Substitutions in a nanobody directed at a CHC2-type zinc finger domain

The target was a zinc finger CHC2-type domain-containing protein from the SAR202 cluster, possibly only one domain of it: MSHDLIASIEKEIWNRCGGDPWSRNGELRFLCPAHEDTKPSARWNQQKKVWYCDACGTGGGFIDLAKRFEIETPVRTSK
The binder was a nanobody, numbered here sequentially along the chain, and its starting sequence was: QVKLEESGGGSVQAGGSLRLSCAASGHIYSNNLMGWFRQVPGKEREGVARILRSLGYIWYADSVRDRFTISQDNAKNTVYLQMNSLKLEDTAIYYCTLKDFYEDEYYDDYEVWGQGTQVTVSS

A model of the two together, with the target as the first chain:
Amino acid sequence: MSHDLIASIEKEIWNRCGGDPWSRNGELRFLCPAHEDTKPSARWNQQKKVWYCDACGTGGGFIDLAKRFEIETPVRTSK
Amino acid sequence: QVKLEESGGGSVQAGGSLRLSCAASGHIYSNNLMGWFRQVPGKEREGVARILRSLGYIWYADSVRDRFTISQDNAKNTVYLQMNSLKLEDTAIYYCTLKDFYEDEYYDDYEVWGQGTQVTVSS
Repeated sequence: MSHDLIASIEKEIWNRCGGDPWSRNGELRFLCPAHEDTKPSARWNQQKKVWYCDACGTGGGFIDLAKRFEIETPVRTSK
Repeated sequence: QVKLEESGGGSVQAGGSLRLSCAASGHIYSNNLMGWFRQVPGKEREGVARILRSLGYIWYADSVRDRFTISQDNAKNTVYLQMNSLKLEDTAIYYCTLKDFYEDEYYDDYEVWGQGTQVTVSS
């Protein structure tokens, strides 16, 4: 299940990054979904499956990013 | 339950230094975001500094860049904020925060806030 969700997240990252010349060390750059952003200041770490924005300091796990991308997530449980 | 223990606040003259500490206890995943927000009464909270602890990625607000330094002791799940060259404008309540990143698609990330630590800078 998480493979399908991760693939959907990465597809959306590609839609928001304008290409992939900047993918290094397993990180993709994309427009931050947490603030208005004109440059791809966010990064997605493919190994750890976390995201972080260098411009605003916001970040999260892959579920957080999926929800910001409006990708359907499975049944949720609060900690 | 994750708990945050804050320390290190107080009063100092302008130009002085203070060091804040925030220790997290409880079950914490390897990917987490810790740092500080601050709030002047009557104003919105603003981010001060944050660190993604597993990767060492650090962010500072423009108003504190080059004066404040965030660092960590991973063995103690503790972060530190070294505040140098303090200004009157740095007077605020400083809140430690932790956002824990779940890597399980059935759990949301969650965020915890400390009780807050008063920092007062006087001339």

Domains of this type are best known from DNA primases. The binding outcomes below were derived from how the interfaces scored in predicted structures; neither the structures nor the outcomes were measured.

The modelled site on the target combined a strand region (E27, R43, N45, V50 to C53 and G57 to G60), a helix carrying F62, I63, D64, K67 and R68, and two flexible ends, M1 and S2 at one and P74 to K79 at the other. It therefore offered an exposed aromatic ring at Y52, a glycine-rich stretch with little side-chain bulk, and several positive charges. In the starting model, binder residues L33, L52 and Y57 lay against target Y52, while binder L55 covered N45 and K48. Binder W59 met the loop around A55 and C56, and binder F101 rested on V50 and the glycines. Binder K99 paired with D64, D108 with K67 and R76, and Y102 with K79. Binder E105 reached M1, S2, F62, I63 and P74. Each trial below was compared with the parent sequence, meaning the best design up to that point.

In trial 1 the substitution was I58P, in CDR2, and predicted affinity fell. I58 had made only slight contact with target Y52, whereas P58 formed a hydrogen bond to Y52 through its own backbone. Binder R50 also gained a hydrogen bond to the backbone of G57, and the backbone of Y57 gained one to Y52. These additions do not explain the decline; the rigidity of proline may have carried a cost that the contacts do not show. The parent sequence was unchanged.

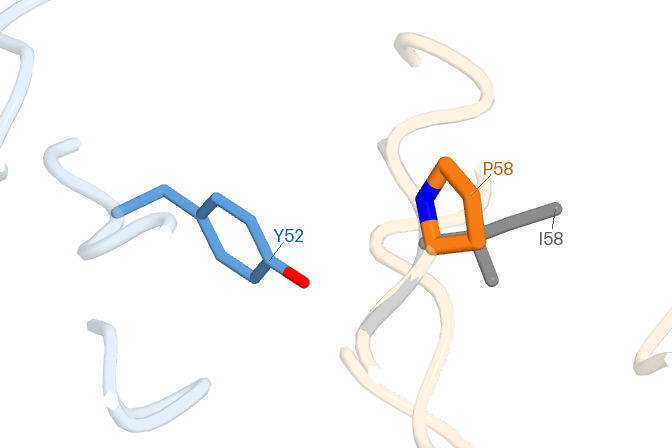
Close-up of I58P, with the old side chain in gray, the new one in orange and target residue Y52 in blue. Only one of the repeated predictions is pictured each time, with dashes for its possible hydrogen bonds; the text follows the consensus of the predictions, so the two can differ.

Trial 2 paired W59L in CDR2 with Y102D in CDR3, and the result was a large drop in predicted affinity. W59 had packed on target C56 and G57, bonded through its side chain to the backbone of A55 and through its own backbone to Y52. Y102 had packed on K79 and hydrogen-bonded to it. Neither replacement was placed reliably by the model. Leucine cannot form side-chain hydrogen bonds, which may have contributed, but the two changes could not be separated. Both were set aside.

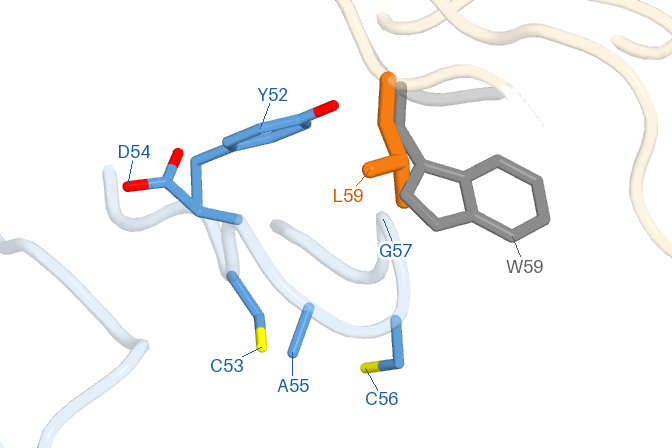
Close-up of W59L, with target residues Y52, C53, D54, A55, C56 and G57.

Trial 3 combined H27R in CDR1 with D108N in CDR3; predicted affinity fell. Position 27 had no steady contact with the target before or after. D108 had formed salt bridges with target K67 and R76, and N108 kept only a hydrogen bond to K67. The likely reason is that asparagine, being neutral, gave up the charge attraction to these basic residues, although an effect of H27R could not be excluded. The parent sequence stayed as it was.

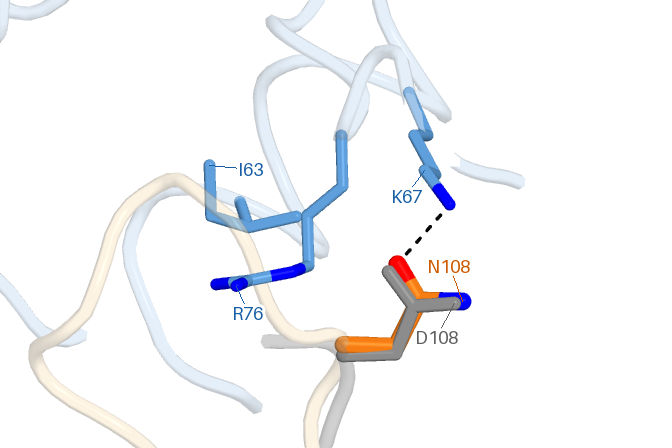
Close-up of D108N, with target residues I63, K67 and R76.

Trial 4 joined W59T in CDR2 to Y106R in CDR3, and predicted affinity rose. T59 kept the backbone hydrogen bond to target Y52, added a second bond to Y52 and one to the backbone of D54, and still packed on G57. Y106 had packed on P74 and shared a backbone hydrogen bond with T77; R106 made only slight contact with R76, a residue of like charge. The small, polar threonine may have suited the polar surroundings at position 59, but the trial did not show how much each substitution contributed. T59 and R106 both entered the parent sequence.

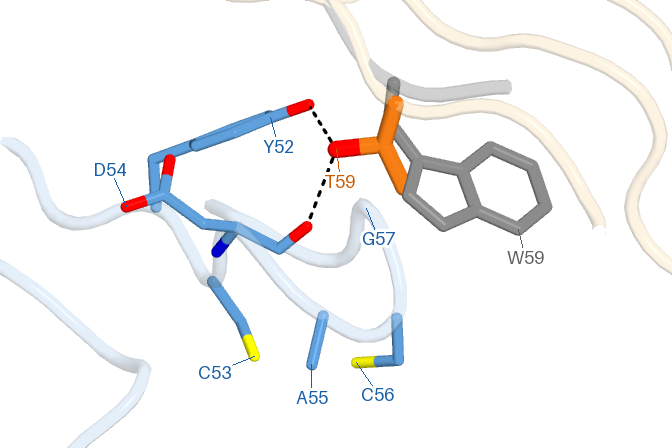
Close-up of W59T, with target residues Y52, C53, D54, A55, C56 and G57.

For trial 5, F101Y and D108Y were introduced together in CDR3. Predicted affinity fell sharply. F101 had packed on target V50, G59, G60 and G61, and D108 had formed a salt bridge with K67. Neither new tyrosine was placed reliably. Losing the negative charge opposite K67 probably mattered, though F101Y may have contributed as well. The parent sequence was retained.

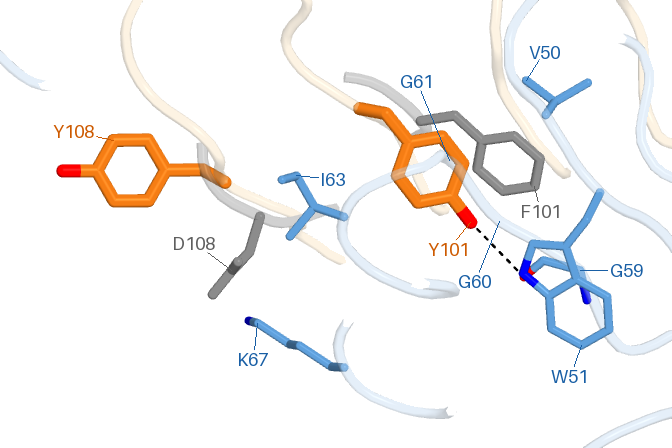
Close-up of F101Y and D108Y, with target residues V50, W51, G59, G60, G61, I63 and K67.

Trial 6 brought together L55Q in CDR2 and D109S in CDR3, with a large loss of predicted affinity. L55 had packed on target K48. D109 had packed on G60 and bonded to the backbone of G61, despite lying near the like-charged D64. The model gave no dependable position for either replacement. Glutamine is more polar than leucine and may have packed less well on K48, but the pair left the cause open. Neither was kept.

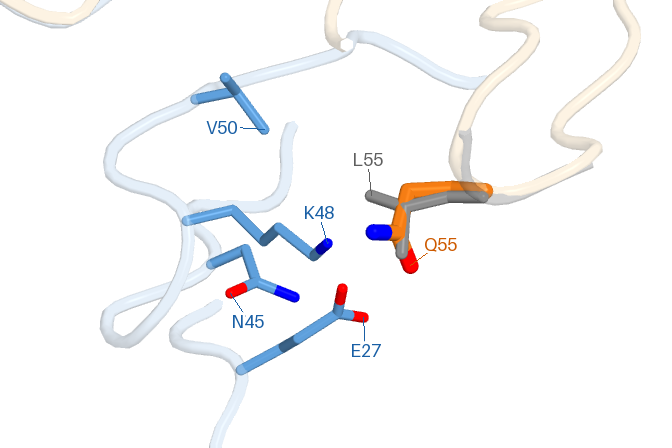
Close-up of L55Q, with target residues E27, N45, K48 and V50.

Trial 7 tested L33P alone, in CDR1, and predicted affinity dropped steeply. L33 had packed on the ring of target Y52, while P33 could not be placed with confidence. Proline is smaller and more rigid than leucine, and it probably offered Y52 a poorer nonpolar surface. L33 remained in the parent sequence.

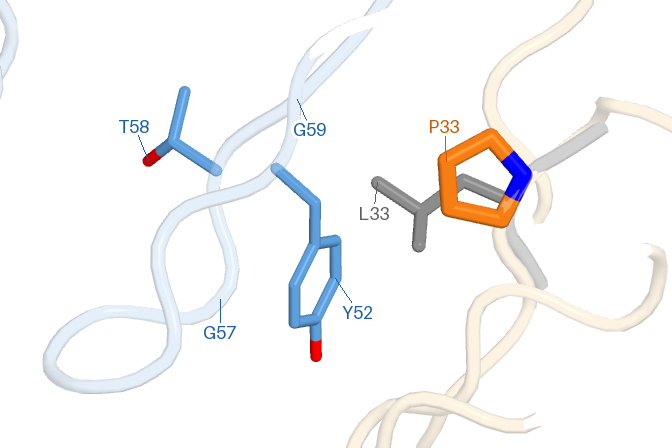
Close-up of L33P, with target residues Y52, G57, T58 and G59.

In trial 8, I58V in CDR2 accompanied D108Y in CDR3, and a fall in predicted affinity followed. V58 touched target Y52 as lightly as I58 had. Y108 packed on R76 but gave up the salt bridge with K67, and binder D109 no longer packed on G60. The lost charge pairing is the likelier explanation, since the contact at position 58 hardly changed. The parent sequence carried on unaltered.

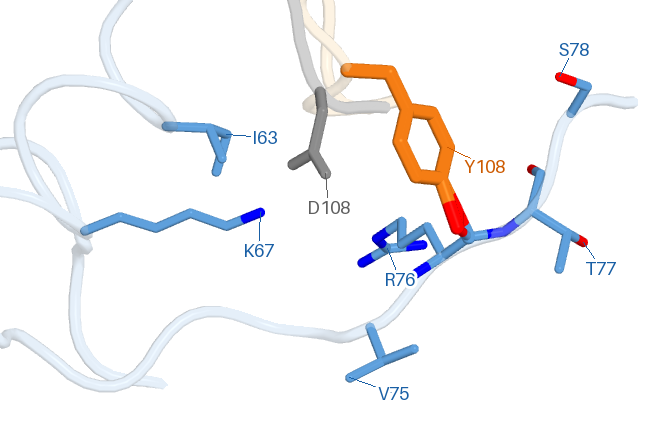
Close-up of D108Y, with target residues I63, K67, V75, R76, T77 and S78.

Trial 9 consisted of Y102E alone, in CDR3, and predicted affinity rose. Y102 had packed on target K79 and hydrogen-bonded to it; E102 formed a salt bridge with K79 instead. Elsewhere, binder D109 lost its packing on G60. A negative charge facing a lysine is a plausible source of the gain. E102 joined T59 and R106 in the parent sequence.

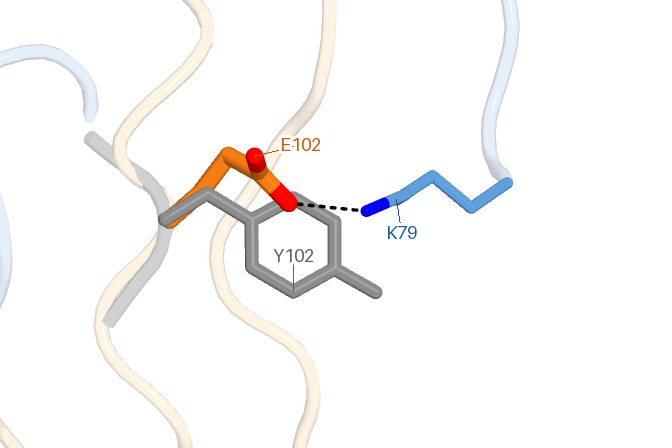
Close-up of Y102E, with target residue K79.

Trial 10 placed L52M in CDR2 alongside F101W in CDR3; predicted affinity fell by a large margin. M52 packed on target V50 as well as Y52, which L52 had contacted alone. W101 kept V50, G60 and G61 but lost G59, which binder L33 now touched. Binder Y57 lost its packing on E27, and the salt bridge between E102 and K79 disappeared. Tryptophan is larger than phenylalanine and may have disturbed the fit against the glycines, though L52M could also have played a part. Both substitutions were dropped.

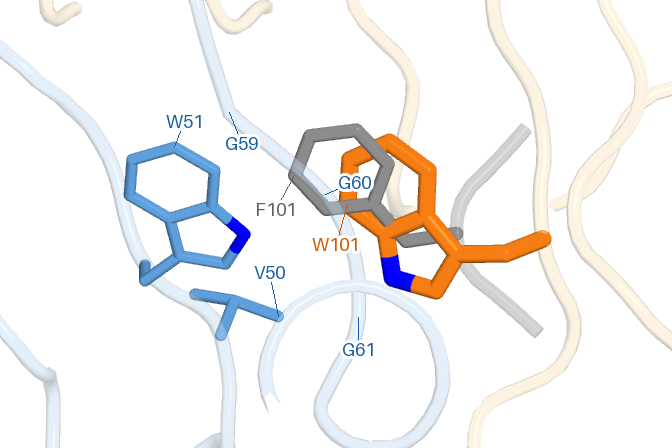
Close-up of F101W, with target residues V50, W51, G59, G60 and G61.

Trial 11 coupled R53S in CDR2 with R106D in CDR3, and predicted affinity was far lower. Position 53 had no steady target contact in either form. R106 had lightly touched target V75, R76 and T77, and D106 shared a backbone hydrogen bond with T77. Binder S54 gained packing on K48, while E105 lost M1. These modest changes do not account for so large a drop. The parent sequence stood.

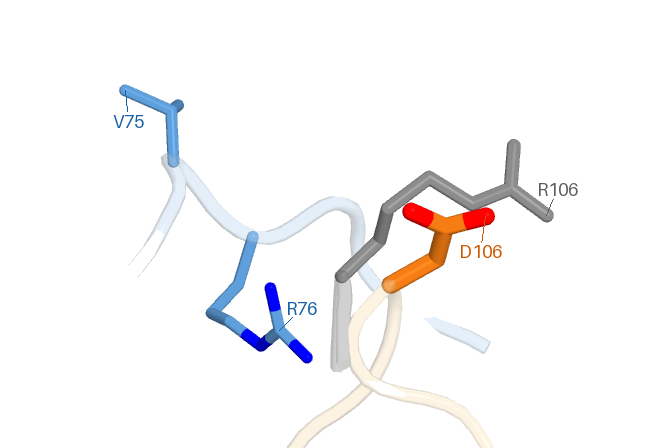
Close-up of R106D, with target residues V75 and R76.

Trial 12 united N31P in CDR1 and D109S in CDR3, and again predicted affinity fell heavily. N31 had packed on target K48 and V50; P31 kept only V50. D109 had bonded to the backbone of G61, and S109 had no steady contact. The backbone of binder D104 gained a hydrogen bond to R76, but L55 lost N45, F101 lost G61 and E102 lost its salt bridge with K79. Serine is shorter than aspartate and may not have reached G61, although the share of N31P was not resolved. Neither change was adopted.

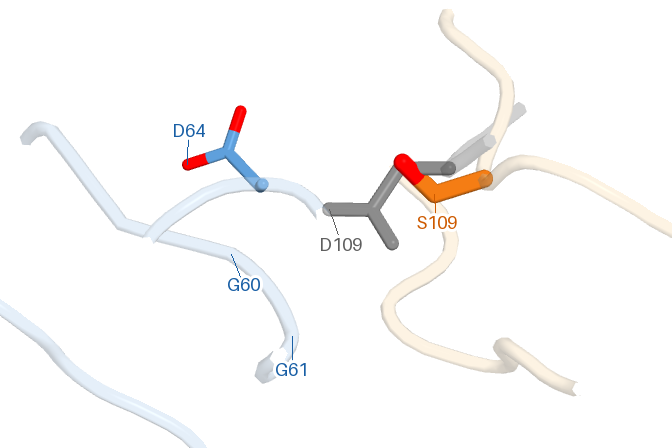
Close-up of D109S, with target residues G60, G61 and D64.

In trial 13, E105D and Y107D, both in CDR3, were combined, and predicted affinity decreased greatly. E105 had packed on target M1, S2, F62, I63 and P74 and hydrogen-bonded to S2, including its backbone; D105 packed on S2 only. Y107 had packed on S78 and K79, whereas D107 lightly touched I63 and R76. New packing of binder R106 on P74 and D109 on G60 did not compensate. Both aspartates have smaller side chains than the residues they replaced, which probably cost contact area. E105 and Y107 were retained.

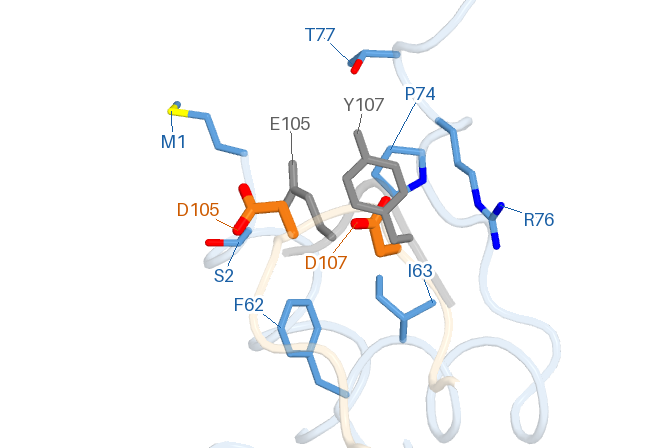
Close-up of E105D and Y107D, with target residues M1, S2, F62, I63, P74, R76 and T77.

Trial 14 set L52F beside I58V, both in CDR2, and predicted affinity fell. F52 packed on target V50 as well as Y52, and V58 kept the same slight contact with Y52. Binder L33 gained G59, while L55 lost N45. The contacts do not clearly explain the decline, although the bulkier phenylalanine may have fitted less comfortably. The parent sequence was left alone.

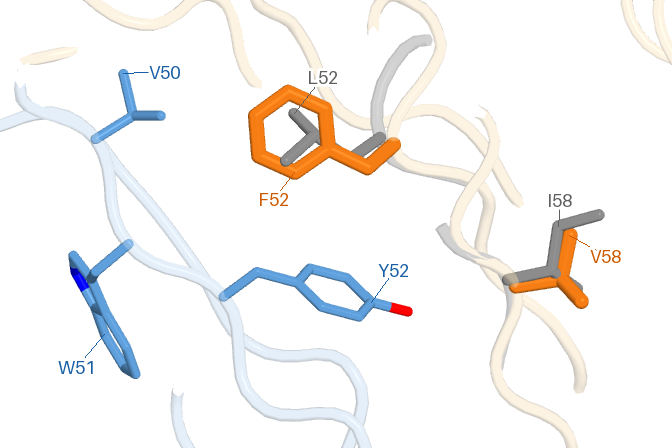
Close-up of L52F and I58V, with target residues V50, W51 and Y52.

Trial 15 was the single substitution E103I in CDR3, which lowered predicted affinity. E103 had only brushed target F62, and I103 packed on it. The backbone of binder E105 also gained a hydrogen bond to R76. In exchange, L55 lost N45, F101 lost G61 and Y107 lost S78. The nonpolar contact with F62 was apparently outweighed by these losses. E103 was kept.

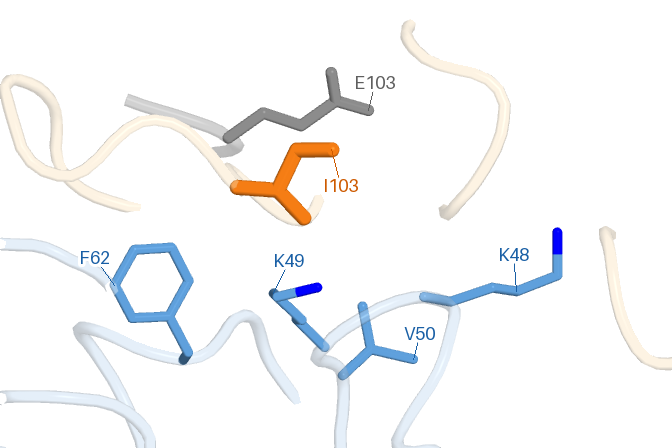
Close-up of E103I, with target residues K48, K49, V50 and F62.

Trial 16 examined Y57P alone, in CDR2, and predicted affinity fell strongly. Y57 had hydrogen-bonded to target E27 and R43 and packed on both as well as on Y52; P57 packed on Y52 only. The backbone of binder E105 gained a hydrogen bond to R76 and D109 gained packing on G60, while L55 lost N45. Proline has neither the aromatic ring nor the hydroxyl group of tyrosine, which fits the loss of contact with E27 and R43. Y57 stayed.

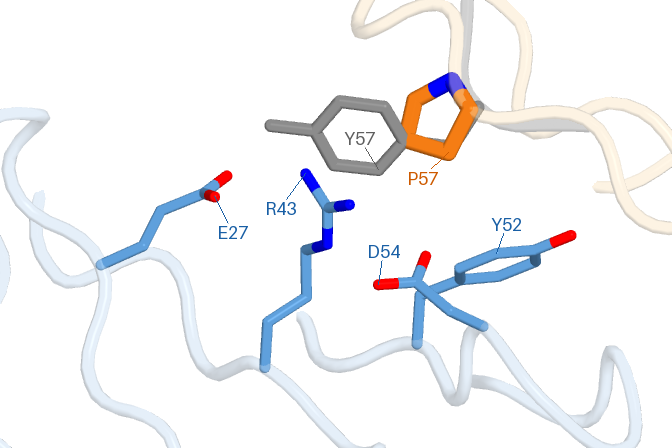
Close-up of Y57P, with target residues E27, R43, Y52 and D54.

The best design was therefore the parent sequence from trial 9, which carried W59T, Y102E and Y106R and had a far higher predicted affinity than the starting design: QVKLEESGGGSVQAGGSLRLSCAASGHIYSNNLMGWFRQVPGKEREGVARILRSLGYITYADSVRDRFTISQDNAKNTVYLQMNSLKLEDTAIYYCTLKDFEEDERYDDYEVWGQGTQVTVSS

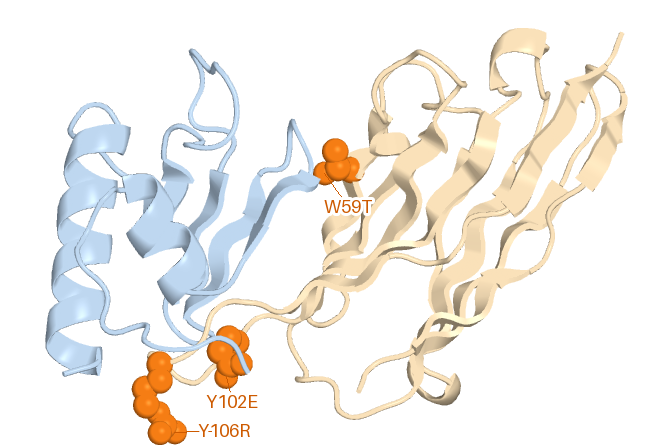
The whole final complex, with the target in pale blue, the binder in pale orange and the side chains that differ from the start as orange spheres.

The model of this interface was only moderately confident, and whether the design binds in reality is unknown. Within those limits, the predictions favored a nonpolar and aromatic CDR surface over the target's strands. L33 was preferred against Y52, and Y57 was preferred where one side chain could serve E27, R43 and Y52 together. Keeping L52, L55 and F101 was also favored, although their replacements were tried only in pairs. At position 59, the small, polar threonine accompanied a gain and leucine a loss, each alongside another substitution.

Around the nonpolar center, the predictions favored charges that complemented the target. Glutamate at position 102, facing K79, had the clearest support because it was tested alone. Aspartate at 108, facing K67, was favored over asparagine and tyrosine, and aspartate at 109, near the backbone of G61, over serine, again only in paired trials. The longer glutamate at 105 and the tyrosine at 107 appeared worth keeping, but they were changed together. Arginine at 106 entered with W59T, so its own value remained uncertain.

The predictions advised against proline at positions 33, 57 and 58, and more tentatively at 31. They also advised against giving up acidic residues that face lysine, and against judging a substitution by a local gain alone: the added contacts of P58 and I103 did not raise predicted affinity.